Scientist: The target is the ribosomal silencing factor RsfS from Gleimia, and the binder is a 68-residue minibinder.

Target sequence: MAISAQAREILDIAVAASEAKLGINPVALEVTDRMPFTDVFLVVSAESPRQVNAIANEIVDELIKHGHKRAKMEGKDEASWILVDCRDVIVHVMLDEKREFYALERLWADAPEVPIEVTPR

Starting binder: MKKKKTSKEKKMEEVELLAELMEKVVKAINRRIADASPNDIKEVAKLIKSRPKFEADANERMKKILKR

A model of the two together, with the target as the first chain:
Amino acid sequence: MAISAQAREILDIAVAASEAKLGINPVALEVTDRMPFTDVFLVVSAESPRQVNAIANEIVDELIKHGHKRAKMEGKDEASWILVDCRDVIVHVMLDEKREFYALERLWADAPEVPIEVTPR
Amino acid sequence: MKKKKTSKEKKMEEVELLAELMEKVVKAINRRIADASPNDIKEVAKLIKSRPKFEADANERMKKILKR
């Protein structure tokens, strides 16, 4: 199944922003059939709370630059897990220990992965 | 030096993570509802209907984890 063009655009911007701040192991899941309020969950890991904040902030900043001004964060004060609500895409930026400890993919084990392009280093 | 977690400890941590996920997503839905304009009435109705369904699904998953 294909996600909408708007969801693809938002996802690609979010992935690039995460890569710019050295986000770890980005994975995108198509959740359209399970959640009517969004199309995609993007999960990205970070090694420190400062990096969690840096990734989340970069995603919001880049979305604004591209005309997507509605992105909002939840959980910013704790910086161990920030949710960035980009409407058609919801991004989870998590400390690596929290993500590795619990795989969000397991909650939606049959959700298809959405192809994303990760820049080689 | 790594301490092995018991099966019960792993289950509780999984439930806590799912509860945190549910809380964060519900807060995001509530913010969308609060920020909606009058022209978004159909979208608001969809969000209001989807919130309890998402909460119920998350709660059922937590119950299944605890039963394993």
């Amino acid at each position: 199944m294909a996600i909408s063009a708007q969801a693809r655009e938002i996802l690609d911007i979010a992935v690039a922003a995460s890569e710019a701040k050295l986000g770890i192991n980005p994975v995108a899941l198509e959740v359209t059939d399970r959640m009517p309020f969004t199309d995609v969950f993007l999960v990205v890991s970070a090694e420190s709370p400062r990096q969690v904040n840096a990734i989340a902030n970069e995603i919001v900043d880049e979305l604004i630059k591209h005309g997507h001004k509605r992105a909002k964060m939840e959980g910013k004060d704790e910086a161990s897990w920030i949710l960035v609500d980009c409407r058609d895409v919801i991004v989870h930026v998590m400390l690596d220990e929290k993500r590795e400890f619990y795989a969000l993919e397991r909650l939606w084990a049959d959700a298809p992965e959405v192809p994303i392009e990760v820049t080689p280093r | 030096m790594k301490k092995k977690k018991t099966s019960k400890e792993k289950k509780m941590e999984e439930v806590e993570l799912l509860a945190e996920l549910m809380e964060k997503v519900v807060k995001a839905i509530n913010r969308r509802i609060a920020d909606a304009s009058p022209n978004d009435i159909k979208e608001v109705a969809k969000l209001i209907k989807s919130r309890p369904k998402f909460e119920a699904d998350a709660n059922e998953r937590m119950k299944k984890i605890l039963k394993r």

Where do they meet?

Colleague: The binder's first helix crosses target strands bearing Trp81, Leu83, Lys72, Glu74 and Asp85, beside helical Leu104, Leu107 and Trp108. Its second helix reaches the target's loop at Met35, Pro36 and Phe37. All structures and binding changes here are computed, with no measurement to confirm them.

Scientist: Each step makes swaps in the baseline, the best binder so far. Suppose K27A and I48K are present. Lys27 grazes the target's Glu74, and Ile48 has no steady partner. Does binding get poorer?

Colleague: No, it is predicted to improve, and both swaps enter the baseline. Ala27 packs against Glu74, while Lys48 stays clear of the target. A short side chain may fit more closely, though either swap could be responsible.

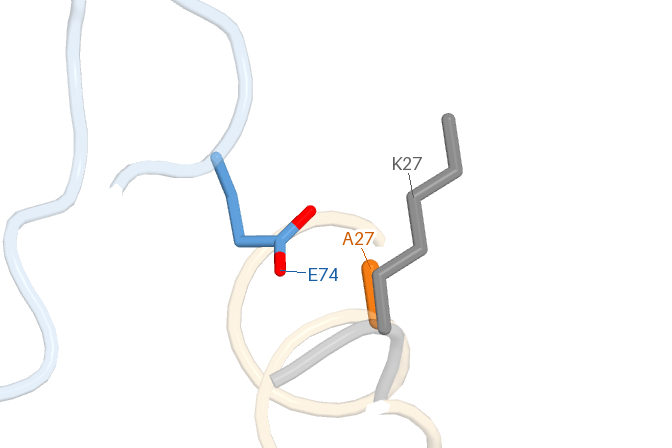
K27A beside Glu74, with the old side chain gray, the new one orange and target residues blue. Dashes in these pictures mark polar contacts in a single prediction; the discussion ignores those that don't recur across predictions.

Scientist: Is the binder improved by E20Q, L21Y and D57M? Glu20 touches the target's Trp81 and pairs with Lys98, Leu21 touches Trp81 and Trp108, and Asp57 has no steady contact.

Colleague: It appears not; predicted binding worsens. Tyr21 adds the target's Phe41 and His92, and Met57 reaches Arg34 and Trp108, but Gln20 loses the salt bridge. Extra packing doesn't guarantee a gain.

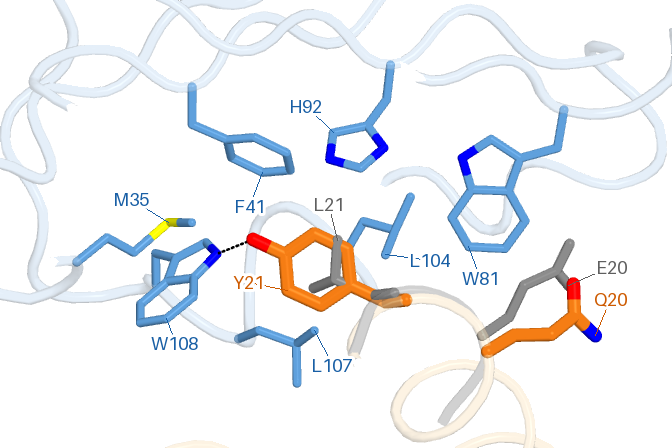
L21Y and E20Q near the target's Phe41, Trp81, His92 and Trp108.

Scientist: I need to match the baseline at least. Do L17N, R31T and K53I clear that bar? Leu17 contacts the target's Trp81 and Leu104, Arg31 contacts Lys72 and pairs with Glu74, and Lys53 is free.

Colleague: No, the prediction falls short. Asn17 hydrogen-bonds to the target's Phe101 backbone, Thr31 to Glu74, and Ile53 stays free. Those bonds may not repay the lost packing and charge pairing.

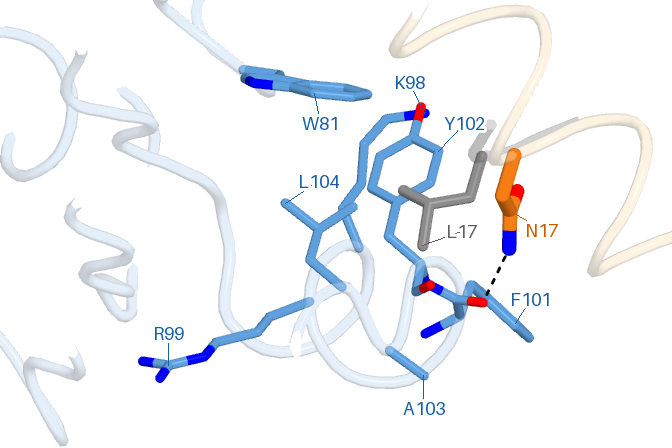
L17N near the target's Trp81, Phe101 and Tyr102.

Scientist: Do K2L, A28R and F54Y do anything to binding? Lys2 brushes the target's Glu97, Ala28 rests on Asp85, and Phe54 on Met35 and Phe37.

Colleague: Yes, they weaken it greatly in the prediction, leaving no reliable placement. Arginine may be too bulky for alanine's space, despite the acid nearby, but that is a guess.

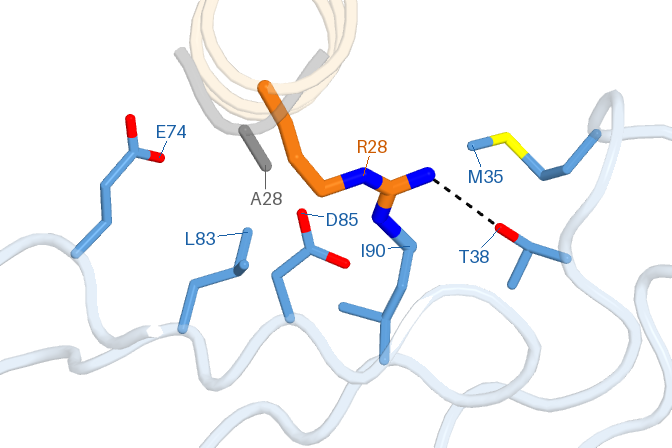
A28R near the target's Leu83, Asp85 and Ile90.

Scientist: Suppose we have L21P, R31H and E43R. Leu21 and Arg31 have the partners I described, and Glu43 pairs with the target's Arg87. Is that a poorer binder?

Colleague: Yes, a poorer one is predicted. Pro21 touches the target's Trp81, Leu104 and Leu107, and His31 hydrogen-bonds to Glu74. Arg43 now faces a like charge, and binder Lys24 loses its bond to Trp81's backbone. Repulsion and a proline-strained helix are both plausible causes.

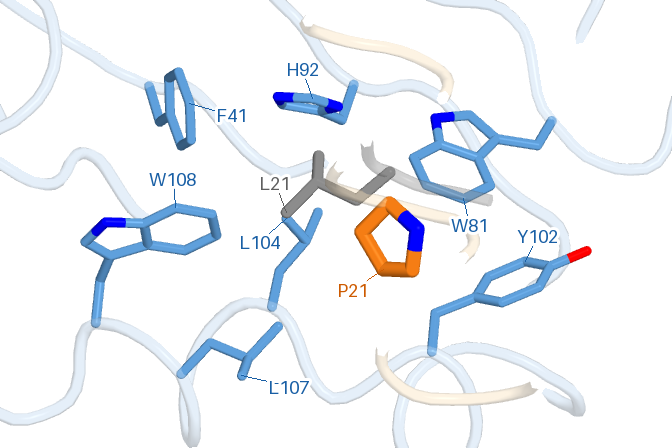
L21P near the target's Trp81, Leu104 and Leu107.

Scientist: Do L21F and K24L improve it? Leu21 lies between the target's tryptophans, while Lys24 packs against Trp81 and Leu83 and makes that backbone bond.

Colleague: It appears not; predicted binding hardly changes. Phe21 adds the target's Phe41, His92 and Leu104. Leu24 gives up the bond, keeps the packing and adds Glu74. Gains and losses may cancel.

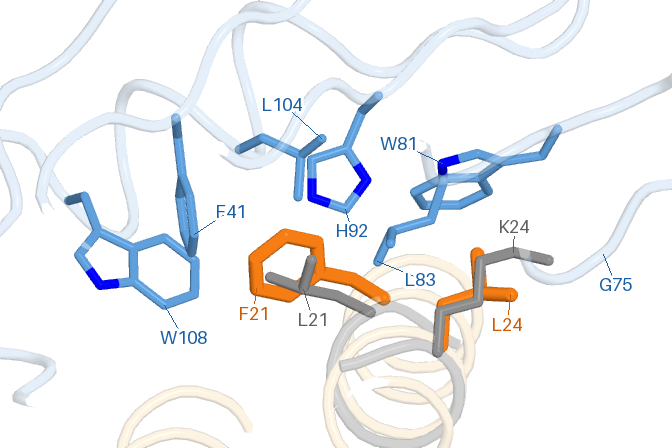
L21F and K24L near the target's Phe41, Trp81, Leu83 and His92.

Scientist: Do E20A, R32K and F54R meet the bar? Glu20 holds the target's Trp81 and Lys98, and Phe54 covers Met35 and Phe37. Arg32 pairs with Asp85 and hydrogen-bonds to the backbones of Phe37 and Arg87.

Colleague: No, they are predicted to fall far short, with no dependable arrangement. Lysine keeps the charge but lacks arginine's branched array of hydrogen-bond donors. Putting a charge against the greasy loop could also hurt.

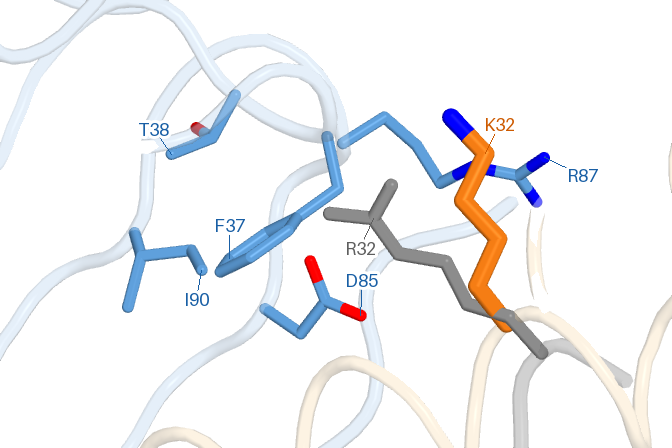
R32K laid onto the earlier design's pose, near the target's Phe37, Asp85 and Arg87.

Scientist: Do L21F, V25P and S50V affect binding? Leu21 touches the target's Trp81 and Trp108, Val25 touches Phe37, and Ser50 touches Pro36 and Phe37.

Colleague: Yes, modelled binding weakens sharply. Phe21 packs widely and Val50 keeps its partners, but Pro25 shifts to the target's Leu83, and binder Leu17 and Glu20 leave Trp81. Proline lacks the backbone hydrogen a helix needs, so I suspect distortion.

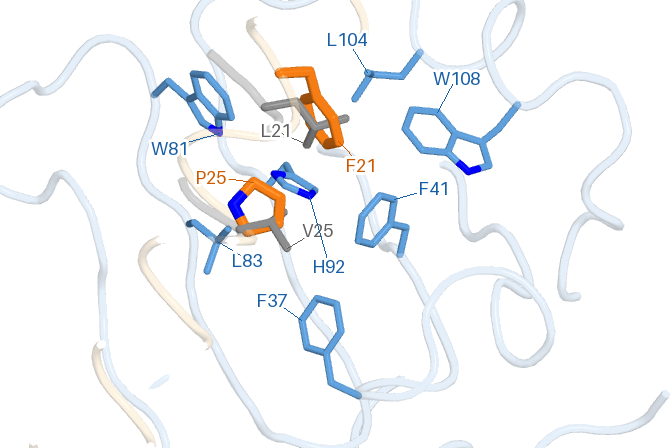
L21F and V25P near the target's Phe37, Trp81 and Leu83.

Scientist: Suppose L18R, K24H and V25M are present. Leu18 meets the target's Leu107 and Trp108, Lys24 meets Trp81 and Leu83, and Val25 meets Phe37. Does binding suffer?

Colleague: Yes, it is expected to. His24 keeps lysine's contacts and Met25 adds the target's Phe41, Leu83 and Ile90, but Arg18 finds no steady partner. That hydrophobic patch probably suits leucine better than a charge.

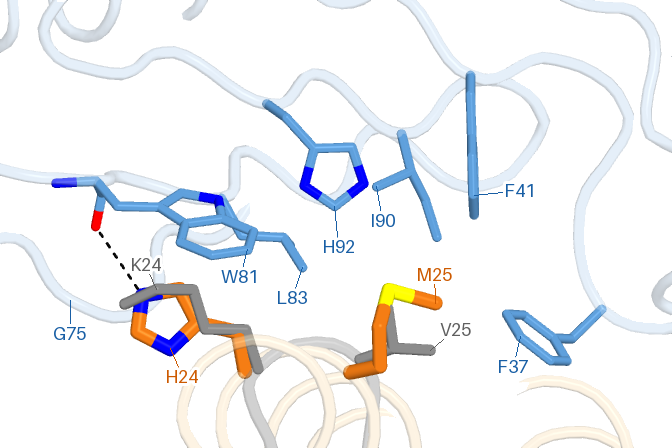
K24H and V25M near the target's Phe37, Trp81, Leu83 and Ile90.

Scientist: Is it improved by L17I, E20S and R32L? Leu17 and Glu20 both touch the target's Trp81, and Arg32 bonds to Phe37, Asp85 and Arg87.

Colleague: It appears not; predicted binding is far worse, and the placement is uncertain. Leucine cannot make Arg32's polar bonds, though the other swaps may contribute.

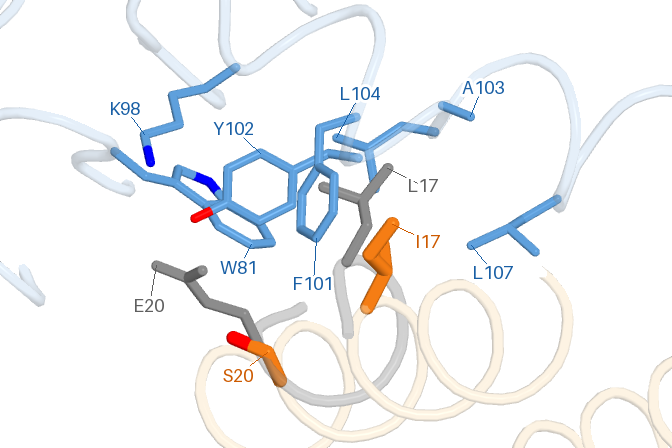
L17I and E20S near the target's Trp81, Lys98 and Leu104.

Scientist: Do E13M, L18I and A28G clear the bar? Glu13 sits near the target's like-charged Glu100, Leu18 touches Leu107 and Trp108, and Ala28 touches Asp85.

Colleague: No, the prediction misses it widely. Met13 has no steady partner, Ile18 loses Trp108, and Gly28 only skims Glu74 and Asp85. Thinner packing and a helix loosened by glycine could explain it.

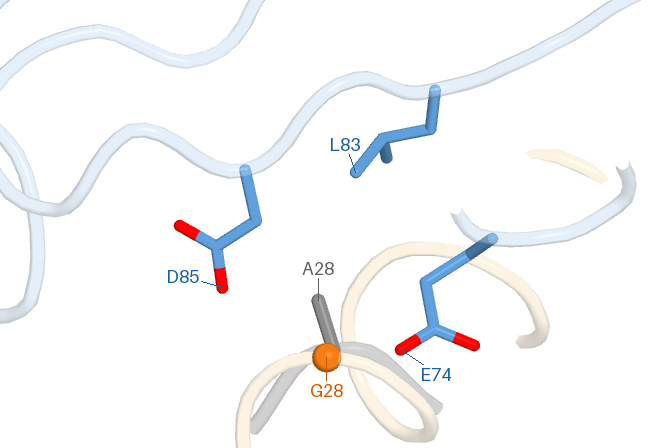
A28G near the target's Glu74, Leu83 and Asp85.

Scientist: Do K24L and F54V change anything? Lys24 holds the target's Trp81 and Leu83, and Phe54 lies on Met35 and Phe37.

Colleague: Not really, they are predicted to be neutral. Leu24 trades the backbone bond for packing on the target's Glu74 and Gly75, and Val54 retains Phe37. Neither that bond nor the ring seems essential.

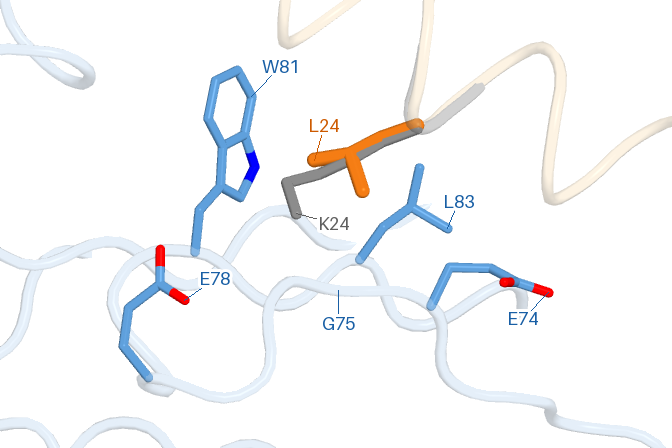
K24L near the target's Glu74, Gly75, Trp81 and Leu83.

Scientist: Suppose we make I29L and R31Q. Ile29 touches the target's Phe37, and Arg31 engages Lys72 and Glu74. Is the binder poorer?

Colleague: No, it is predicted to be about as good. Leu29 keeps Phe37, while Gln31 barely reaches either partner. A new salt bridge from binder Asp35 to Lys72 may compensate.

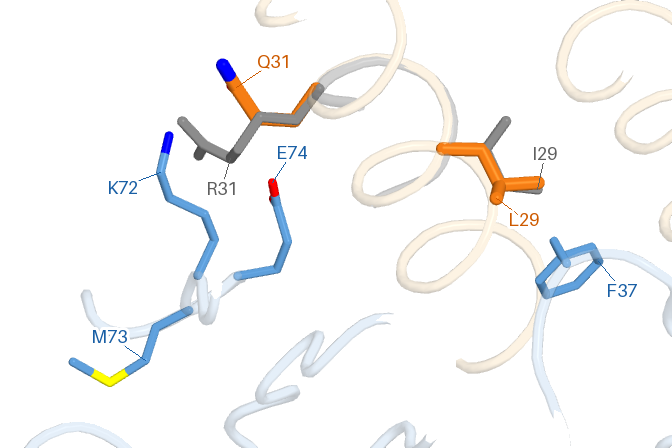
R31Q and I29L near the target's Phe37, Lys72 and Glu74.

Scientist: Do L21Y, K24L and R61E improve it? Leu21 and Lys24 share the target's Trp81. Arg61 bonds to Leu107's backbone but sits near the target's Arg34.

Colleague: It appears so; predicted binding improves, and all three join the baseline. Tyr21 spans the target's Phe41, Trp81, His92, Leu104, Leu107 and Trp108. Leu24 packs against Glu74, Trp81 and Leu83, and Glu61 against Leu107. A fuller pocket and less repulsion may both help, but tyrosine lost with different companions, so it cannot take sole credit.

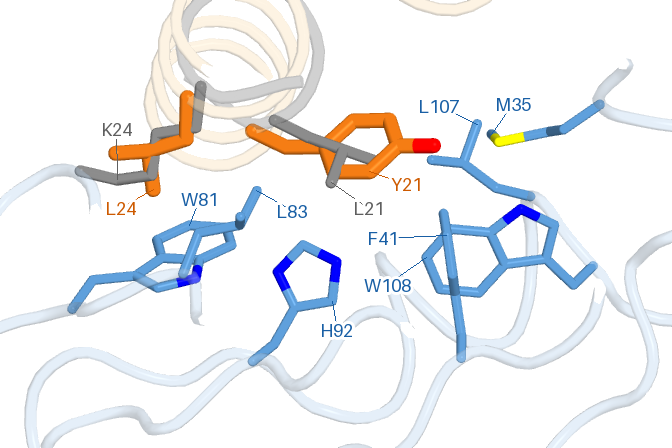
L21Y and K24L near the target's Phe41, Trp81, His92 and Trp108.

Scientist: Do L17N and Y21R match this baseline? Leu17 touches the target's Trp81 and Leu104, and Tyr21 fills that pocket.

Colleague: No, they fall far below it in the prediction. Asn17 bonds to the target's Lys98 backbone, and Arg21 touches only Trp81, Met94 and Leu104. A charge probably suits this largely aromatic pocket poorly.

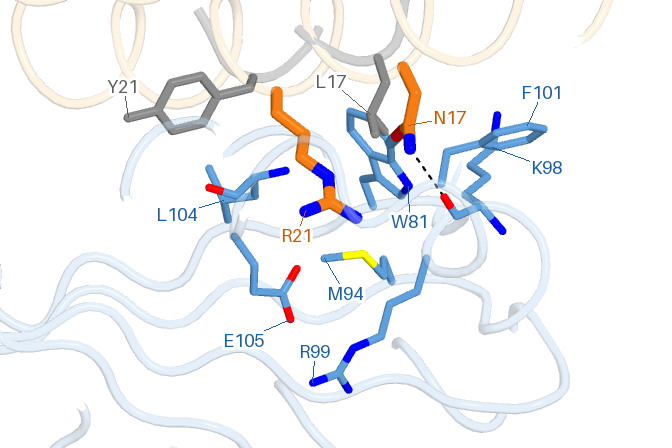
Y21R and L17N near the target's Trp81, Met94, Lys98 and Leu104.

Scientist: Do L17N, E20Q and F54V affect binding? Leu17 and Glu20 share the target's Trp81, Glu20 pairs with Lys98, and Phe54 now touches just Met35.

Colleague: Yes, they strengthen predicted binding and are carried forward. Asn17 and Gln20 keep Trp81, Val54 keeps Met35, and Asn17 bonds to the target's Phe101 backbone. Binder Lys10 and Glu14 also settle against Phe101, which may outweigh the lost salt bridge. That points to Arg21 as the previous step's likelier problem.

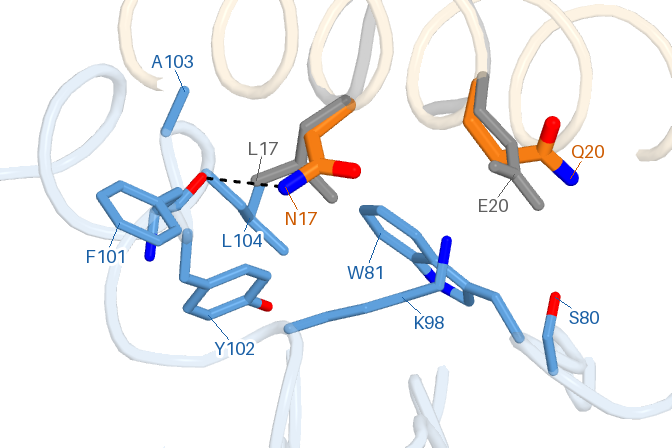
L17N and E20Q near the target's Trp81, Lys98 and Phe101.

Scientist: Suppose S50G, K53I and I65V are added. Ser50 touches the target's Phe37, and Lys53 and Ile65 have no steady contact. Is binding poorer?

Colleague: Yes, far poorer by prediction, with no trustworthy placement. The contacts explain little, though glycine might destabilize the second helix.

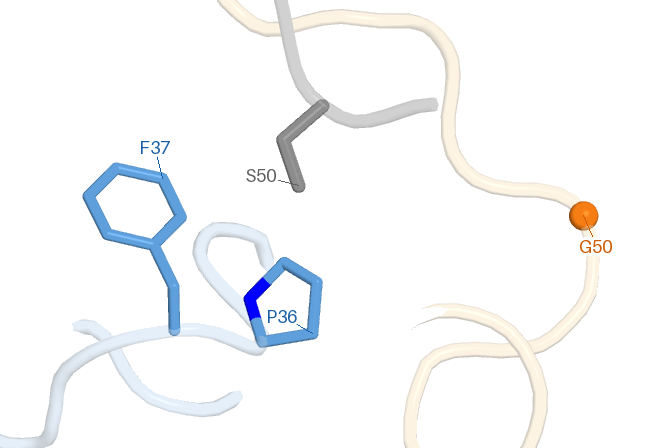
S50G laid onto the earlier design's pose, near the target's Pro36 and Phe37.

Scientist: Is it improved by Y21N, R31K and V54I? Tyr21 fills the pocket and now hydrogen-bonds to the target's Trp108, Arg31 engages Lys72 and Glu74, and Val54 touches Met35.

Colleague: It appears not; computed binding worsens greatly. Lys31 keeps the salt bridge and Ile54 adds the target's Phe37, but Asn21 touches only Trp81. The emptied pocket is the likeliest cause.

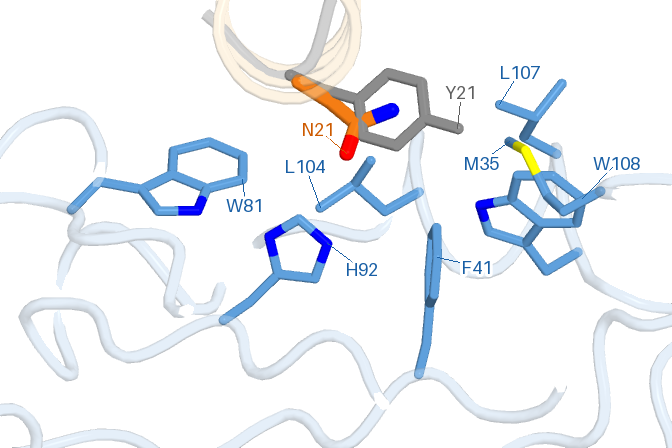
Y21N near the target's Phe41, Trp81, His92 and Trp108.

Scientist: Do E13P and R68Q meet the bar? Glu13 touches the target's Phe101, and Arg68 has no steady partner.

Colleague: Yes, they are predicted to match the baseline, which stays unchanged. Pro13 keeps Phe101 and Gln68 remains free. Proline may be easier to accommodate nearer the helix's start.

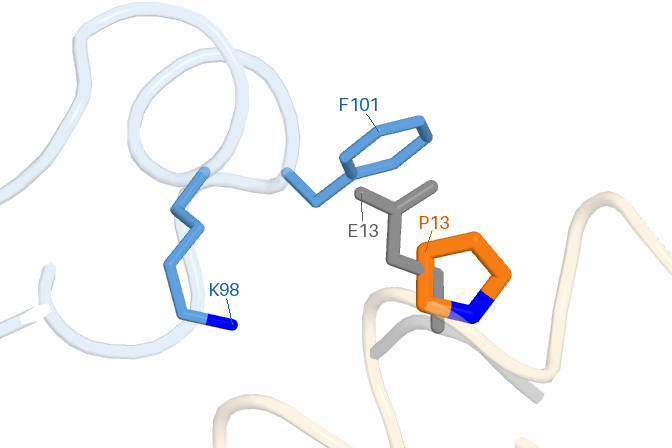
E13P near the target's Lys98 and Phe101.

Scientist: Which design comes out best?

Colleague: The one carrying L17N, E20Q, L21Y, K24L, K27A, I48K, F54V and R61E. It is predicted to bind far better than the start, with a confidently modelled interface.

Final binder: MKKKKTSKEKKMEEVENLAQYMELVVAAINRRIADASPNDIKEVAKLKKSRPKVEADANEEMKKILKR

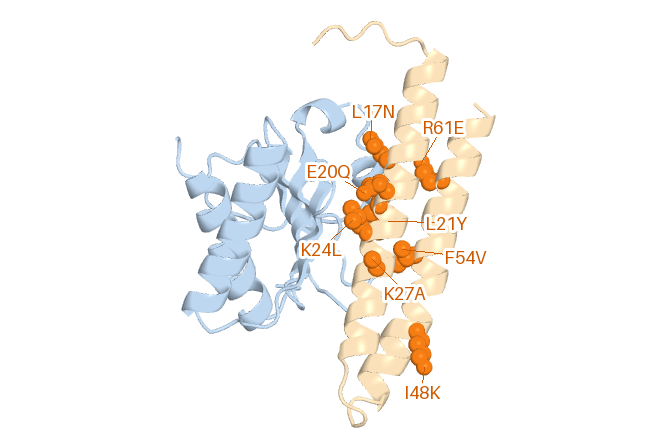
The whole final complex, with the target pale blue, the binder pale orange and side chains that differ from the start as orange spheres.

Scientist: So what does this target want?

Colleague: The predictions favor an aromatic ring at binder position 21, filling the pocket around the target's Trp81 and Trp108, with leucines at 18 and 24. They favor arginine at 32, bonding to the target's Asp85 and nearby backbone, and alanines at 27 and 28. Asn17 and Gln20 suit the edge by the target's Trp81 and Phe101 in the final combination, while binder Ile29, Leu47, Ser50 and Val54 cover the loop from Met35 to Phe37.

Because the swaps come in groups, the warnings are inferences. The predictions argue against arginine at 18, 21 or 28, a small polar residue at 21, replacing Arg32, and proline or glycine in the middle of the contacting helices.